The binder covers a patch of a bacterial 4a-hydroxytetrahydrobiopterin dehydratase made up of a helix near the N-terminus, the loop that follows it, neighbouring strands and one face of a helix near the C-terminus. It is an antibody Fv, and its residues are labelled HC (heavy chain) or LC (light chain) and numbered sequentially along each chain.

Target sequence: MDKLTEEQINESMSSLPGWKHESGSIKKVFKTSSYPASMGFVTAIGGYCQKRNHHPDYILMKFKEVEVSFSTHSAGGITENDIEIARDLEKIPI

Starting Fv: VH: QVQLVQSGAEVKKPGASVKVSCKASGYTFANYALHWVRQAPGQGLEWMGYIHPKYRETKYNEKFKGKATMTSDTSASTAYMELSSLRSDDTAVYYCARLQLGPNSEEYWGQGTTVTVSS VL: DIVMTQSPSTLSASVGDRVTITCKASQSVADYLAWYQQKPGKAPKLLISDATNLQSGVPSRFSGSGSGTEFTLTISSLQPDDFATYFCQQYYSYPLTFGQGTKLEIK

Predicted starting complex, target first:
Amino acid sequence: MDKLTEEQINESMSSLPGWKHESGSIKKVFKTSSYPASMGFVTAIGGYCQKRNHHPDYILMKFKEVEVSFSTHSAGGITENDIEIARDLEKIPI
Amino acid sequence: QVQLVQSGAEVKKPGASVKVSCKASGYTFANYALHWVRQAPGQGLEWMGYIHPKYRETKYNEKFKGKATMTSDTSASTAYMELSSLRSDDTAVYYCARLQLGPNSEEYWGQGTTVTVSS
Amino acid sequence: DIVMTQSPSTLSASVGDRVTITCKASQSVADYLAWYQQKPGKAPKLLISDATNLQSGVPSRFSGSGSGTEFTLTISSLQPDDFATYFCQQYYSYPLTFGQGTKLEIK
């Protein structure tokens, strides 16, 4: 999977609300209604990541927020794998 | 330079339909989502949805499901929005836009298409 | 849906004044907030993205601040060209939603 150019990242993110491209990763902070909702959301992220065999740089769970960061280490940047998982996460109800 | 040019004003009677076009130039049409936003006279802006040709994806604001149908023709670099079963409260200016939802992208708007629904 | 509420609805000011417009979200939208300027008969123009990021070609007298649920647009020295209606818009989640607008009138 090839590293995306800056333009390709912008193209893909034109329908991804609230995602940022920072320091070679794409990131979003998801707001949740409660601590158990945050736990459930993290679990759902894990399921989608396992299905795609593509895992985040990190998941940071706070009381009512979950921050995710994605990149493809082997490509040294962002690939279509990162974009597709971001699109999957936007389908998760919270 | 990026340009979004919309079709001309339309006057329709209640119950009719209308199809607004948005022709894009200056960028690779298929690679960006195009959003539709409406503005009723003297009112604020309402997001209606988007179409992303590359991902073959549409998303509608629930308010406009069943009212609006968004399509595109990549060979013509043109997006379309059809409004069905028009009512007087569908009278508005309808914009297409390439919205900035992330950093490092620019935002572009069409000139708007006025749709007037009157008996 | 995230409701965006602007205040004031109408603002009258003189050339050279410092003006502020406030936008309040019904829930946190983090920094995913834009400010638009719209003149009669024209499409909206993006002024500020990510709450504070001034767009290219927008005069430096415009600035944005805030995060979470409260945001402010400031014009440090009002110019005649600044007559317009201003909208905030969140892009944290779908549906994207706009404030009802603030009409800026010069006296």
């Amino acid at each position: 999977m090839d590293k995306l150019t800056e333009e390709q990242i912008n193209e893909s993110m034109s329908s991804l609300p609230g995602w940022k491209h920072e320091s070679g990763s794409i990131k979003k902070v998801f707001k949740t209604s409660s601590y158990p909702a945050s736990m459930g959301f993290v679990t759902a992220i894990g399921g989608y990541c396992q299905k795609r065999n593509h895992h985040p740089d990190y998941i940071l769970m706070k009381f009512k927020e979950v921050e995710v960061s994605f990149s493809t280490h082997s490509a040294g940047g962002i690939t279509e794998n990162d974009i597709e998982i971001a699109r999957d996460l936007e389908k998760i109800p919270i | 330079q990026v340009q979004l040019v919309q079709s001309g004003a339309e006057v329709k009677k209640p119950g009719a339909s209308v199809k607004v076009s948005c022709k894009a130039s200056g960028y690779t049409f298929a690679n960006y989502a195009l959003h539709w936003v409406r503005q009723a006279p003297g009112q604020g802006l309402e997001w209606m949805g988007y179409i992303h040709p590359k991902y073959r994806e549409t998303k509608y604001n629930e308010k406009f499901k069943g009212k609006a149908t968004m399509t595109s023709d990549t060979s013509a670099s043109t997006a379309y929005m059809e409004l069905s079963s028009l009512r007087s409260d569908d009278t508005a200016v309808y914009y297409c836009a390439r919205l900035q939802l992330g950093p490092n992208s620019e935002e572009y708007w069409g000139q708007g298409t006025t749709v007037t629904v009157s008996s | 849906d995230i409701v965006m509420t602007q205040s004031p609805s109408t603002l009258s000011a003189s050339v050279g004044d410092r003006v502020t417009i406030t936008c309040k979200a019904s829930q946190s939208v983090a920094d995913y907030l834009a400010w638009y300027q719209q003149k009669p008969g024209k499409a909206p123009k993006l002024l500020i993205s990510d709450a504070t990021n001034l767009q290219s070609g927008v005069p430096s007298r415009f600035s944005g601040s805030g995060s979470g649920t409260e945001f402010t647009l400031t014009i440090s020295s009002l110019q005649p060209d600044d007559f317009a209606t201003y909208f905030c818009q969140q892009y944290y989640s779908y549906p994207l939603t706009f404030g009802q607008g603030t009409k800026l009138e010069i006296k």

All structures and binding outcomes here are computational predictions, and none has been measured. Each variant is compared with the parent sequence, meaning the best design up to that point.

## Variant 1

What happens when HC N31F in CDR-H1 is combined with HC L101N in CDR-H3?

Result: The pair is predicted to be severely damaging. In the parent sequence, HC Asn31 hydrogen-bonds to target Glu11, and HC Leu101 rests against target Ser14 and Ser15. Phenylalanine cannot make that bond, and asparagine offers less nonpolar surface than leucine. Either could matter, but the variant has no reliable model to inspect.

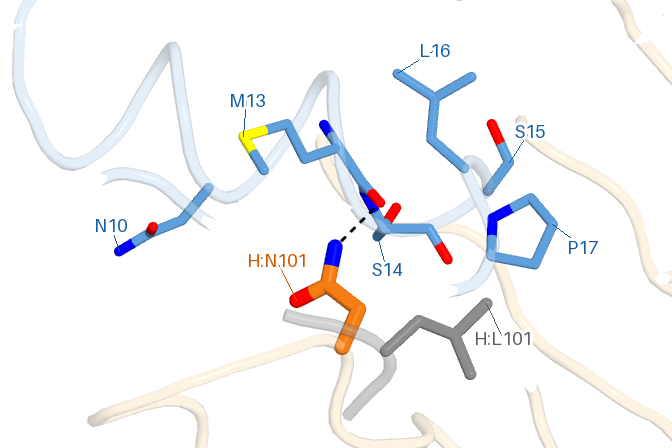
HC L101N near target Ser14, Ser15 and Pro17, with the old side chain gray, the new one orange and target residues blue. Dashes in these pictures mark polar contacts in a single prediction; the text goes by what most predictions agree on, which may be fewer bonds.

## Variant 2

How does the CDR-L3 swap LC Y94K fare?

Result: It is predicted to be damaging. LC Tyr94 hydrogen-bonds to the backbone of target Ser15 and lies against Ser15 and Pro17 in the loop. The lysine's placement is uncertain, but a flexible, charged chain is probably a poor substitute for the ring.

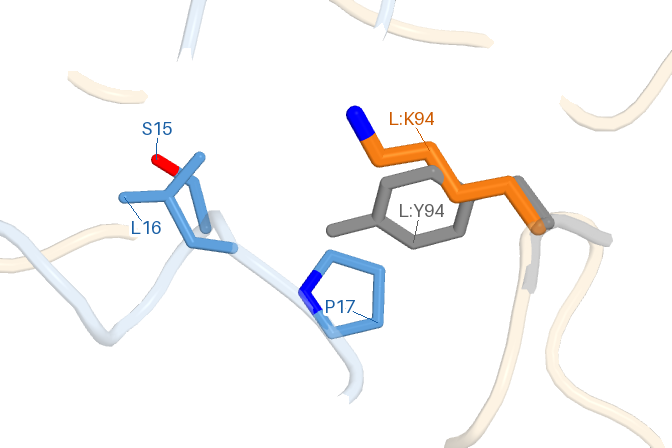
LC Y94K beside target Ser15, Leu16 and Pro17.

## Variant 3

What does HC E57Y do in CDR-H2?

Result: The prediction is that it is highly damaging. HC Glu57 forms a salt bridge with Arg87 on the target's C-terminal helix. A neutral tyrosine cannot supply that charge pairing, which may explain the result, although no dependable structure emerges.

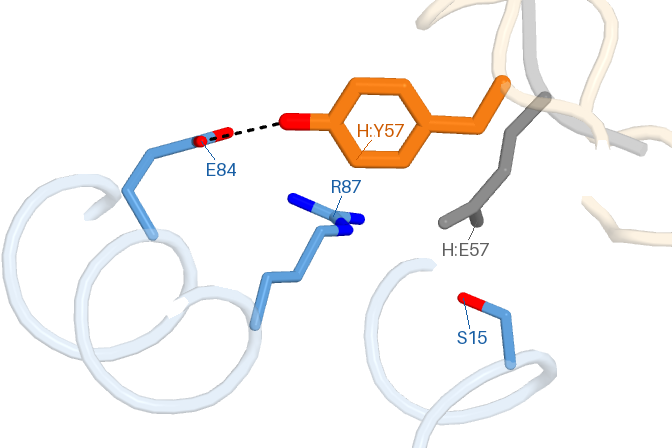
HC E57Y with target Ser15, Glu84 and Arg87.

## Variant 4

How does CDR-H1 respond to HC A33H?

Result: Histidine is predicted to be severely damaging. HC Ala33 sits against target Ser14 and Ser15, and its backbone hydrogen-bonds to Ser14. The variant cannot be placed with confidence, so crowding by the larger ring is only an inference.

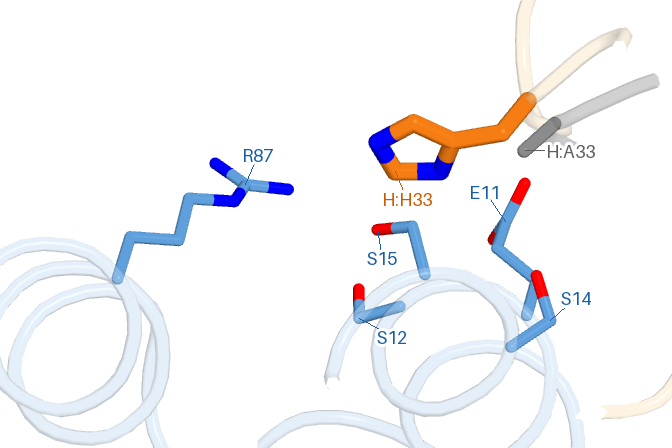
HC A33H near target Glu11, Ser14 and Ser15.

## Variant 5

What follows from pairing HC L101F with HC S105N in CDR-H3?

Result: The swaps are predicted to be tolerated, with little change, and the parent sequence stays. HC Phe101 keeps leucine's contacts with target Ser14 and Ser15 and also reaches Leu16 and Pro17. HC Asn105 loses serine's contact with target Asn10. A gain may offset a loss, or both may be unimportant.

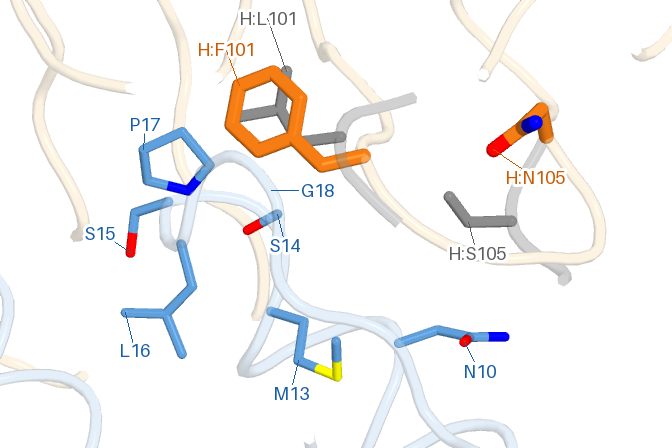
HC L101F and S105N with target Asn10 and Met13 through Gly18.

## Variant 6

What is the effect of LC Y94S in CDR-L3?

Result: This swap is predicted to be highly damaging. Its bound arrangement is unresolved, but serine seems too short to reproduce tyrosine's hydrogen bond to the target Ser15 backbone or to cover Pro17. Taken with lysine, it suggests that the ring's shape and reach matter.

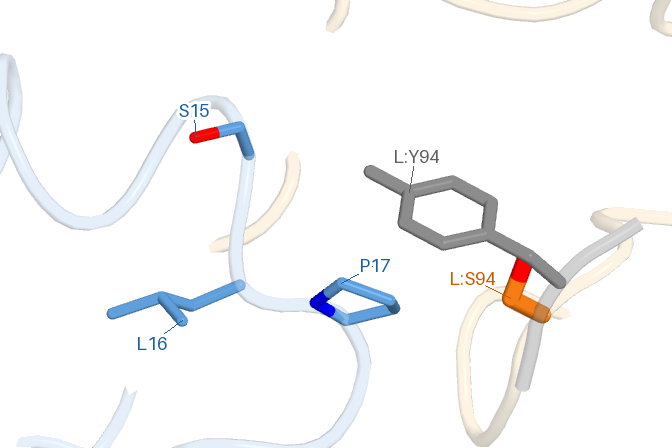
LC Y94S next to target Ser15, Leu16 and Pro17.

## Variant 7

How do HC Y32G in CDR-H1 and HC Y55N in CDR-H2 fare together?

Result: Together they are predicted to be severely damaging. HC Tyr32 leans on target Glu11, while HC Tyr55 hydrogen-bonds to target Ser12 and Glu80 and lies against Ser12 and Arg87. Removing both rings plausibly weakens the hold on both helices. No trustworthy model results, and neither swap can be singled out.

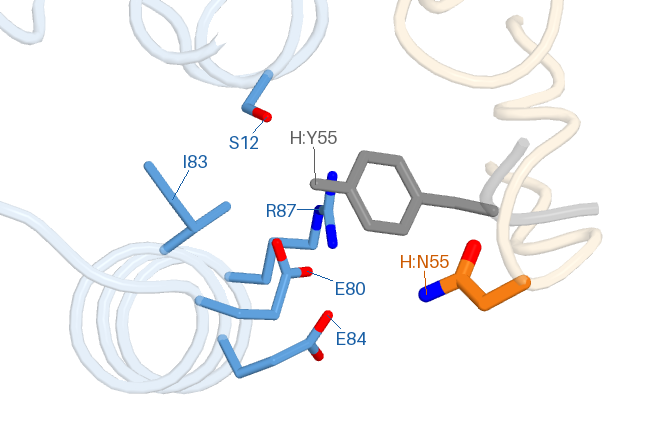
HC Y55N among target Ser12, Glu80 and Arg87.

## Variant 8

What about HC Y55H with HC E57N, both in CDR-H2?

Result: The combination is predicted to be damaging. Histidine may be too short to link target Ser12 and Glu80 as tyrosine does, and asparagine lacks glutamate's charge for target Arg87. The modelled complex is too uncertain to confirm either explanation.

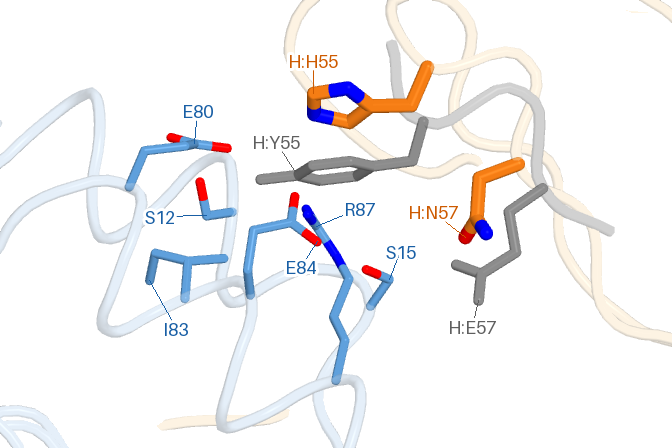
HC Y55H and E57N near target Ser12, Glu80 and Arg87.

## Variant 9

What happens with LC A30L in CDR-L1?

Result: Leucine is predicted to be strongly advantageous, and it joins the parent sequence. LC Ala30 has no consistent contact with the target, whereas leucine reaches target Val29 on a strand. The gain probably comes from adding a hydrophobic contact at a previously idle position.

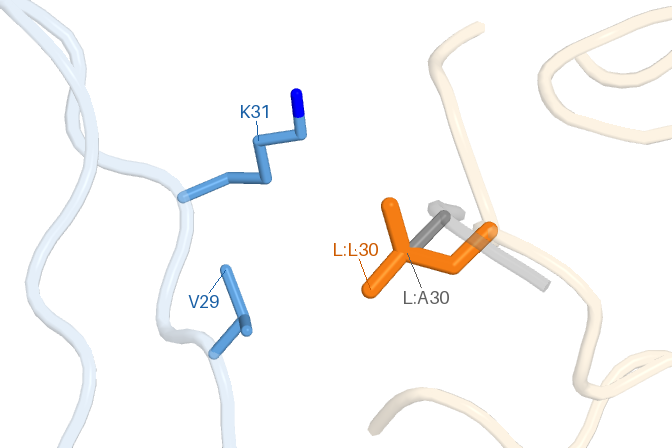
LC A30L beside target Val29 and Lys31.

## Variant 10

How does CDR-H3 respond to HC P103T?

Result: The swap is predicted to be damaging. HC Pro103 touches target Met13 and His21, while threonine keeps only Met13. Elsewhere, HC Leu101 loses contact with target Ser14, and LC Tyr92 loses its bond to the target Val29 backbone. The branched side chain may shift how the loop sits.

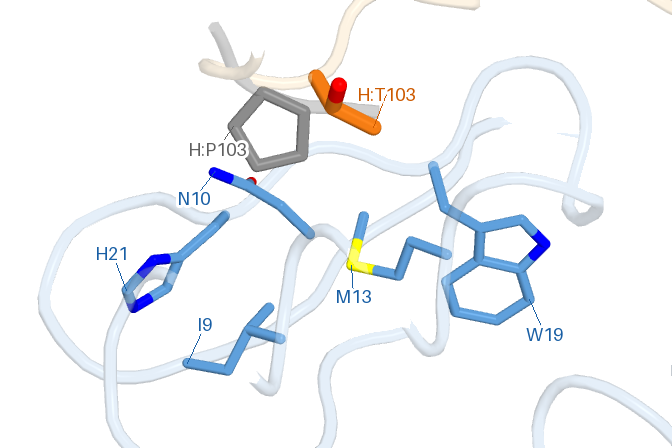
HC P103T with target Met13, Trp19 and His21.

## Variant 11

What comes of combining HC Y55W in CDR-H2 with LC Y92F in CDR-L3?

Result: This variant is predicted to be damaging. HC Trp55 gains contact with target Ile83 but gives up tyrosine's hydrogen bonds to Ser12 and Glu80. LC Phe92 retains its backbone bond to target Lys28 and its contact with Lys31. However, it loses the bonds to the target Val29 and Lys31 backbones, along with packing against Lys28 and Val29. HC His52 also releases the target Glu11 backbone. Either missing hydroxyl could be responsible.

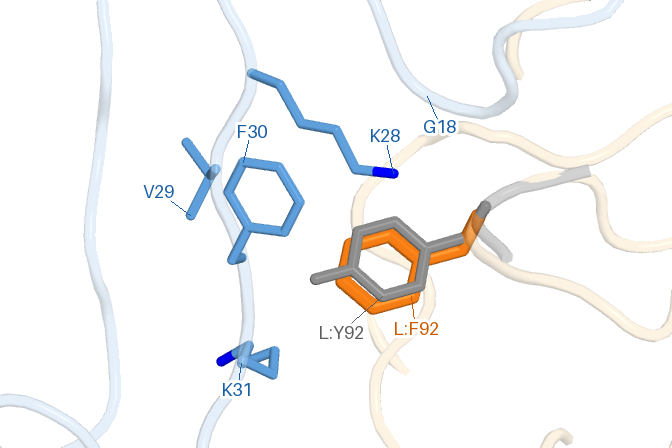
LC Y92F alongside target Lys28 through Lys31.

## Variant 12

What does LC Y92P do in CDR-L3?

Result: Proline is predicted to be highly damaging. The backbone bond to target Lys28 survives, but tyrosine's other contacts with Lys28, Val29 and Lys31 disappear. HC Leu101 trades target Ser14 for Pro17, HC Pro103 leaves target Met13, and LC Ser28 picks up target Lys31. Losing the large side chain along the strand is a likely cause.

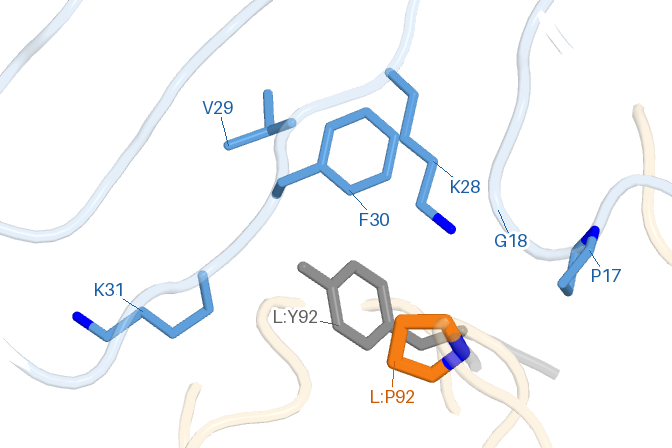
LC Y92P near target Lys28, Val29 and Lys31.

## Variant 13

How does LC Y32F fare in CDR-L1?

Result: It is predicted to be advantageous and is carried forward. LC Tyr32 hydrogen-bonds to the target Gly18 backbone and lies against Gly18 and Lys20. Phenylalanine drops the bond, keeps the packing and adds target Trp19. Without its hydroxyl, the ring may settle more closely against the loop, so a modelled hydrogen bond is not always worth keeping.

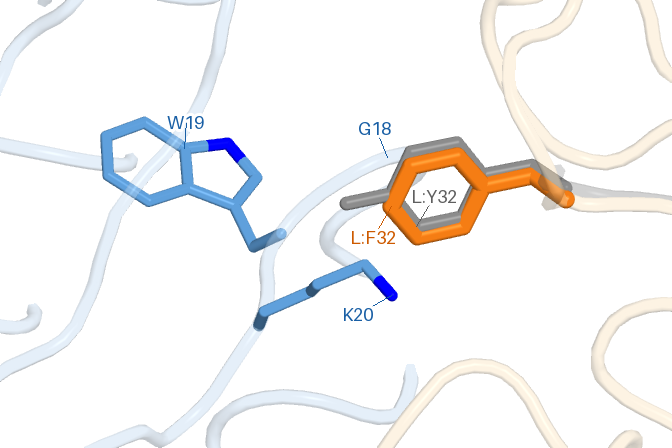
LC Y32F beside target Gly18, Trp19 and Lys20.

## Variant 14

What is the effect of HC H52F in CDR-H2 plus LC S93V in CDR-L3?

Result: The pair is predicted to be advantageous, and both swaps enter the parent sequence. HC Phe52 exchanges histidine's bond to the target Glu11 backbone for packing against Ser12 and Ser15, while HC Tyr55 stops packing against target Ser12. LC Ser93 only grazes target Pro17, and valine brushes Pro17 and Lys28. The HC contacts change more, but neither swap can take the credit alone.

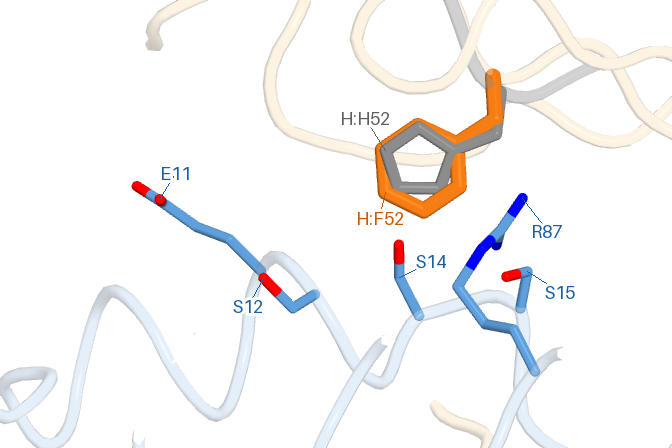
HC H52F with target Glu11, Ser12 and Ser15.

## Variant 15

What follows from HC H35R in CDR-H1?

Result: Arginine is predicted to be damaging. Like histidine, it hydrogen-bonds to the target Ser14 backbone, but HC Ala33 loses both its bond and its packing with Ser14. The hydrogen bond to target Glu11 also passes from HC Asn31 to HC Tyr32. The longer side chain may keep its own contact by displacing its neighbours.

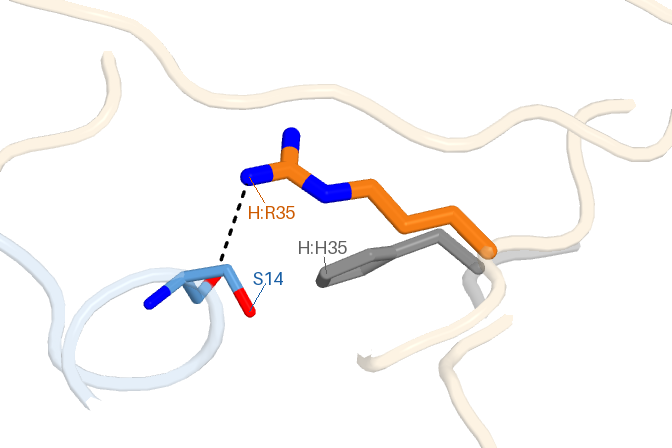
HC H35R next to target Ser14.

## Variant 16

How does CDR-H2 respond to HC F52Q?

Result: Glutamine is predicted to be tolerated, ranking about level with phenylalanine, which stays. Packing against target Ser12 and Ser15 gives way to hydrogen bonds with Ser14, Ser15 and the Glu11 backbone. HC Tyr32 gains a bond to target Glu7 and contact with Asn10, and HC Tyr55 shifts its packing from target Glu80 to Ser12. This serine-rich surface appears to accept either polar or nonpolar partners.

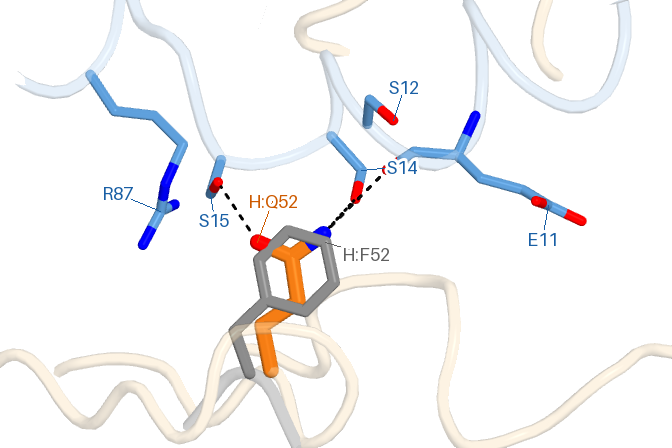
HC F52Q among target Glu11, Ser12, Ser14 and Ser15.

## Variant 17

What happens when HC P103S in CDR-H3 accompanies LC D31I in CDR-L1?

Result: With little net change, the pair is predicted to be tolerated but is not kept. HC Ser103 retains proline's contact with target Met13 and adds Asn10, while HC Asn104 gains hydrogen bonds to target Glu6 and Asn10. LC Ile31 rests against target Lys20, whose salt bridge passes from LC Asp31 to LC Asp50. These gains may balance the loss of the HC Tyr55 bond to target Ser12 and the LC Phe32 contact with target Trp19.

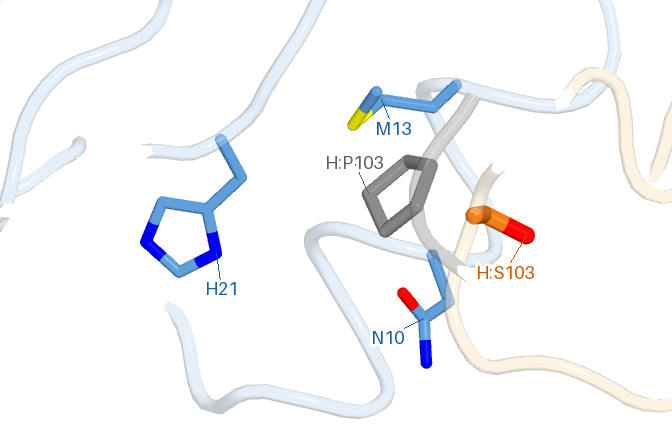
HC P103S near target Asn10, Met13 and His21.

## Variant 18

What does HC Y32F do in CDR-H1?

Result: The swap is predicted to be tolerated, making no clear difference, so the parent sequence stands. Both rings lie against target Glu11, which suggests that the hydroxyl contributes little here.

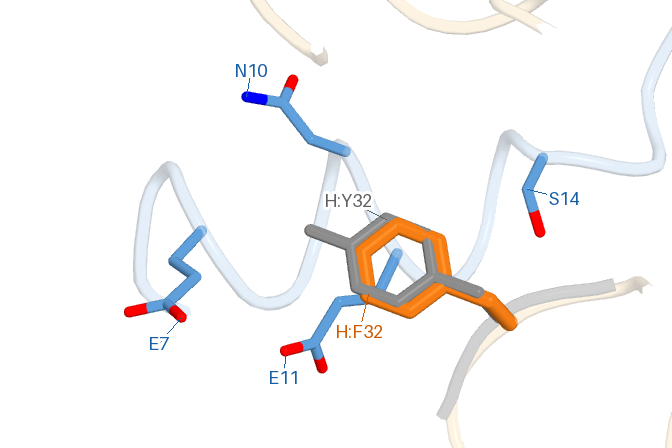
HC Y32F with target Glu7, Asn10, Glu11 and Ser14.

## What the predictions favor

The best design carries LC A30L, LC Y32F, LC S93V and HC H52F. Its interface is confidently modelled, and its predicted binding is far better than that of the starting Fv.

Final Fv: VH: QVQLVQSGAEVKKPGASVKVSCKASGYTFANYALHWVRQAPGQGLEWMGYIFPKYRETKYNEKFKGKATMTSDTSASTAYMELSSLRSDDTAVYYCARLQLGPNSEEYWGQGTTVTVSS VL: DIVMTQSPSTLSASVGDRVTITCKASQSVLDFLAWYQQKPGKAPKLLISDATNLQSGVPSRFSGSGSGTEFTLTISSLQPDDFATYFCQQYYVYPLTFGQGTKLEIK

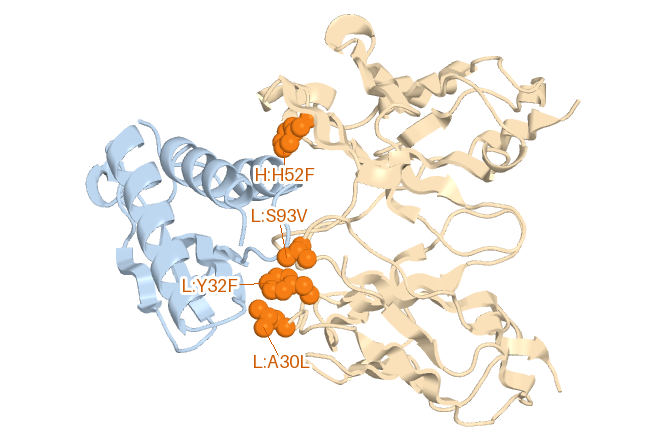
The whole final complex, with the target pale blue, the binder pale orange and side chains that differ from the start as orange spheres.

Along the target's loop and strands, the predictions favor hydrophobic packing, with leucine at LC 30 against target Val29 and phenylalanine at LC 32 against target Gly18 through Lys20. They favor tyrosine at LC 92 and LC 94, where it both covers the surface and hydrogen-bonds to the target backbone.

At the helices, they favor a small residue at HC 33, histidine over arginine at HC 35, and glutamate at HC 57 facing target Arg87. Tyrosine at HC 55, linking target Ser12 and Glu80, also seems worth keeping, although it is only ever changed alongside another residue. There is more freedom at HC 52, where phenylalanine and glutamine fare alike, and at HC 32, which accepts tyrosine or phenylalanine.

The predictions argue against adding bulk at HC 33 or HC 35, placing threonine at HC 103, removing the charge that faces target Arg87, and stripping the aromatic rings from LC 92 or LC 94.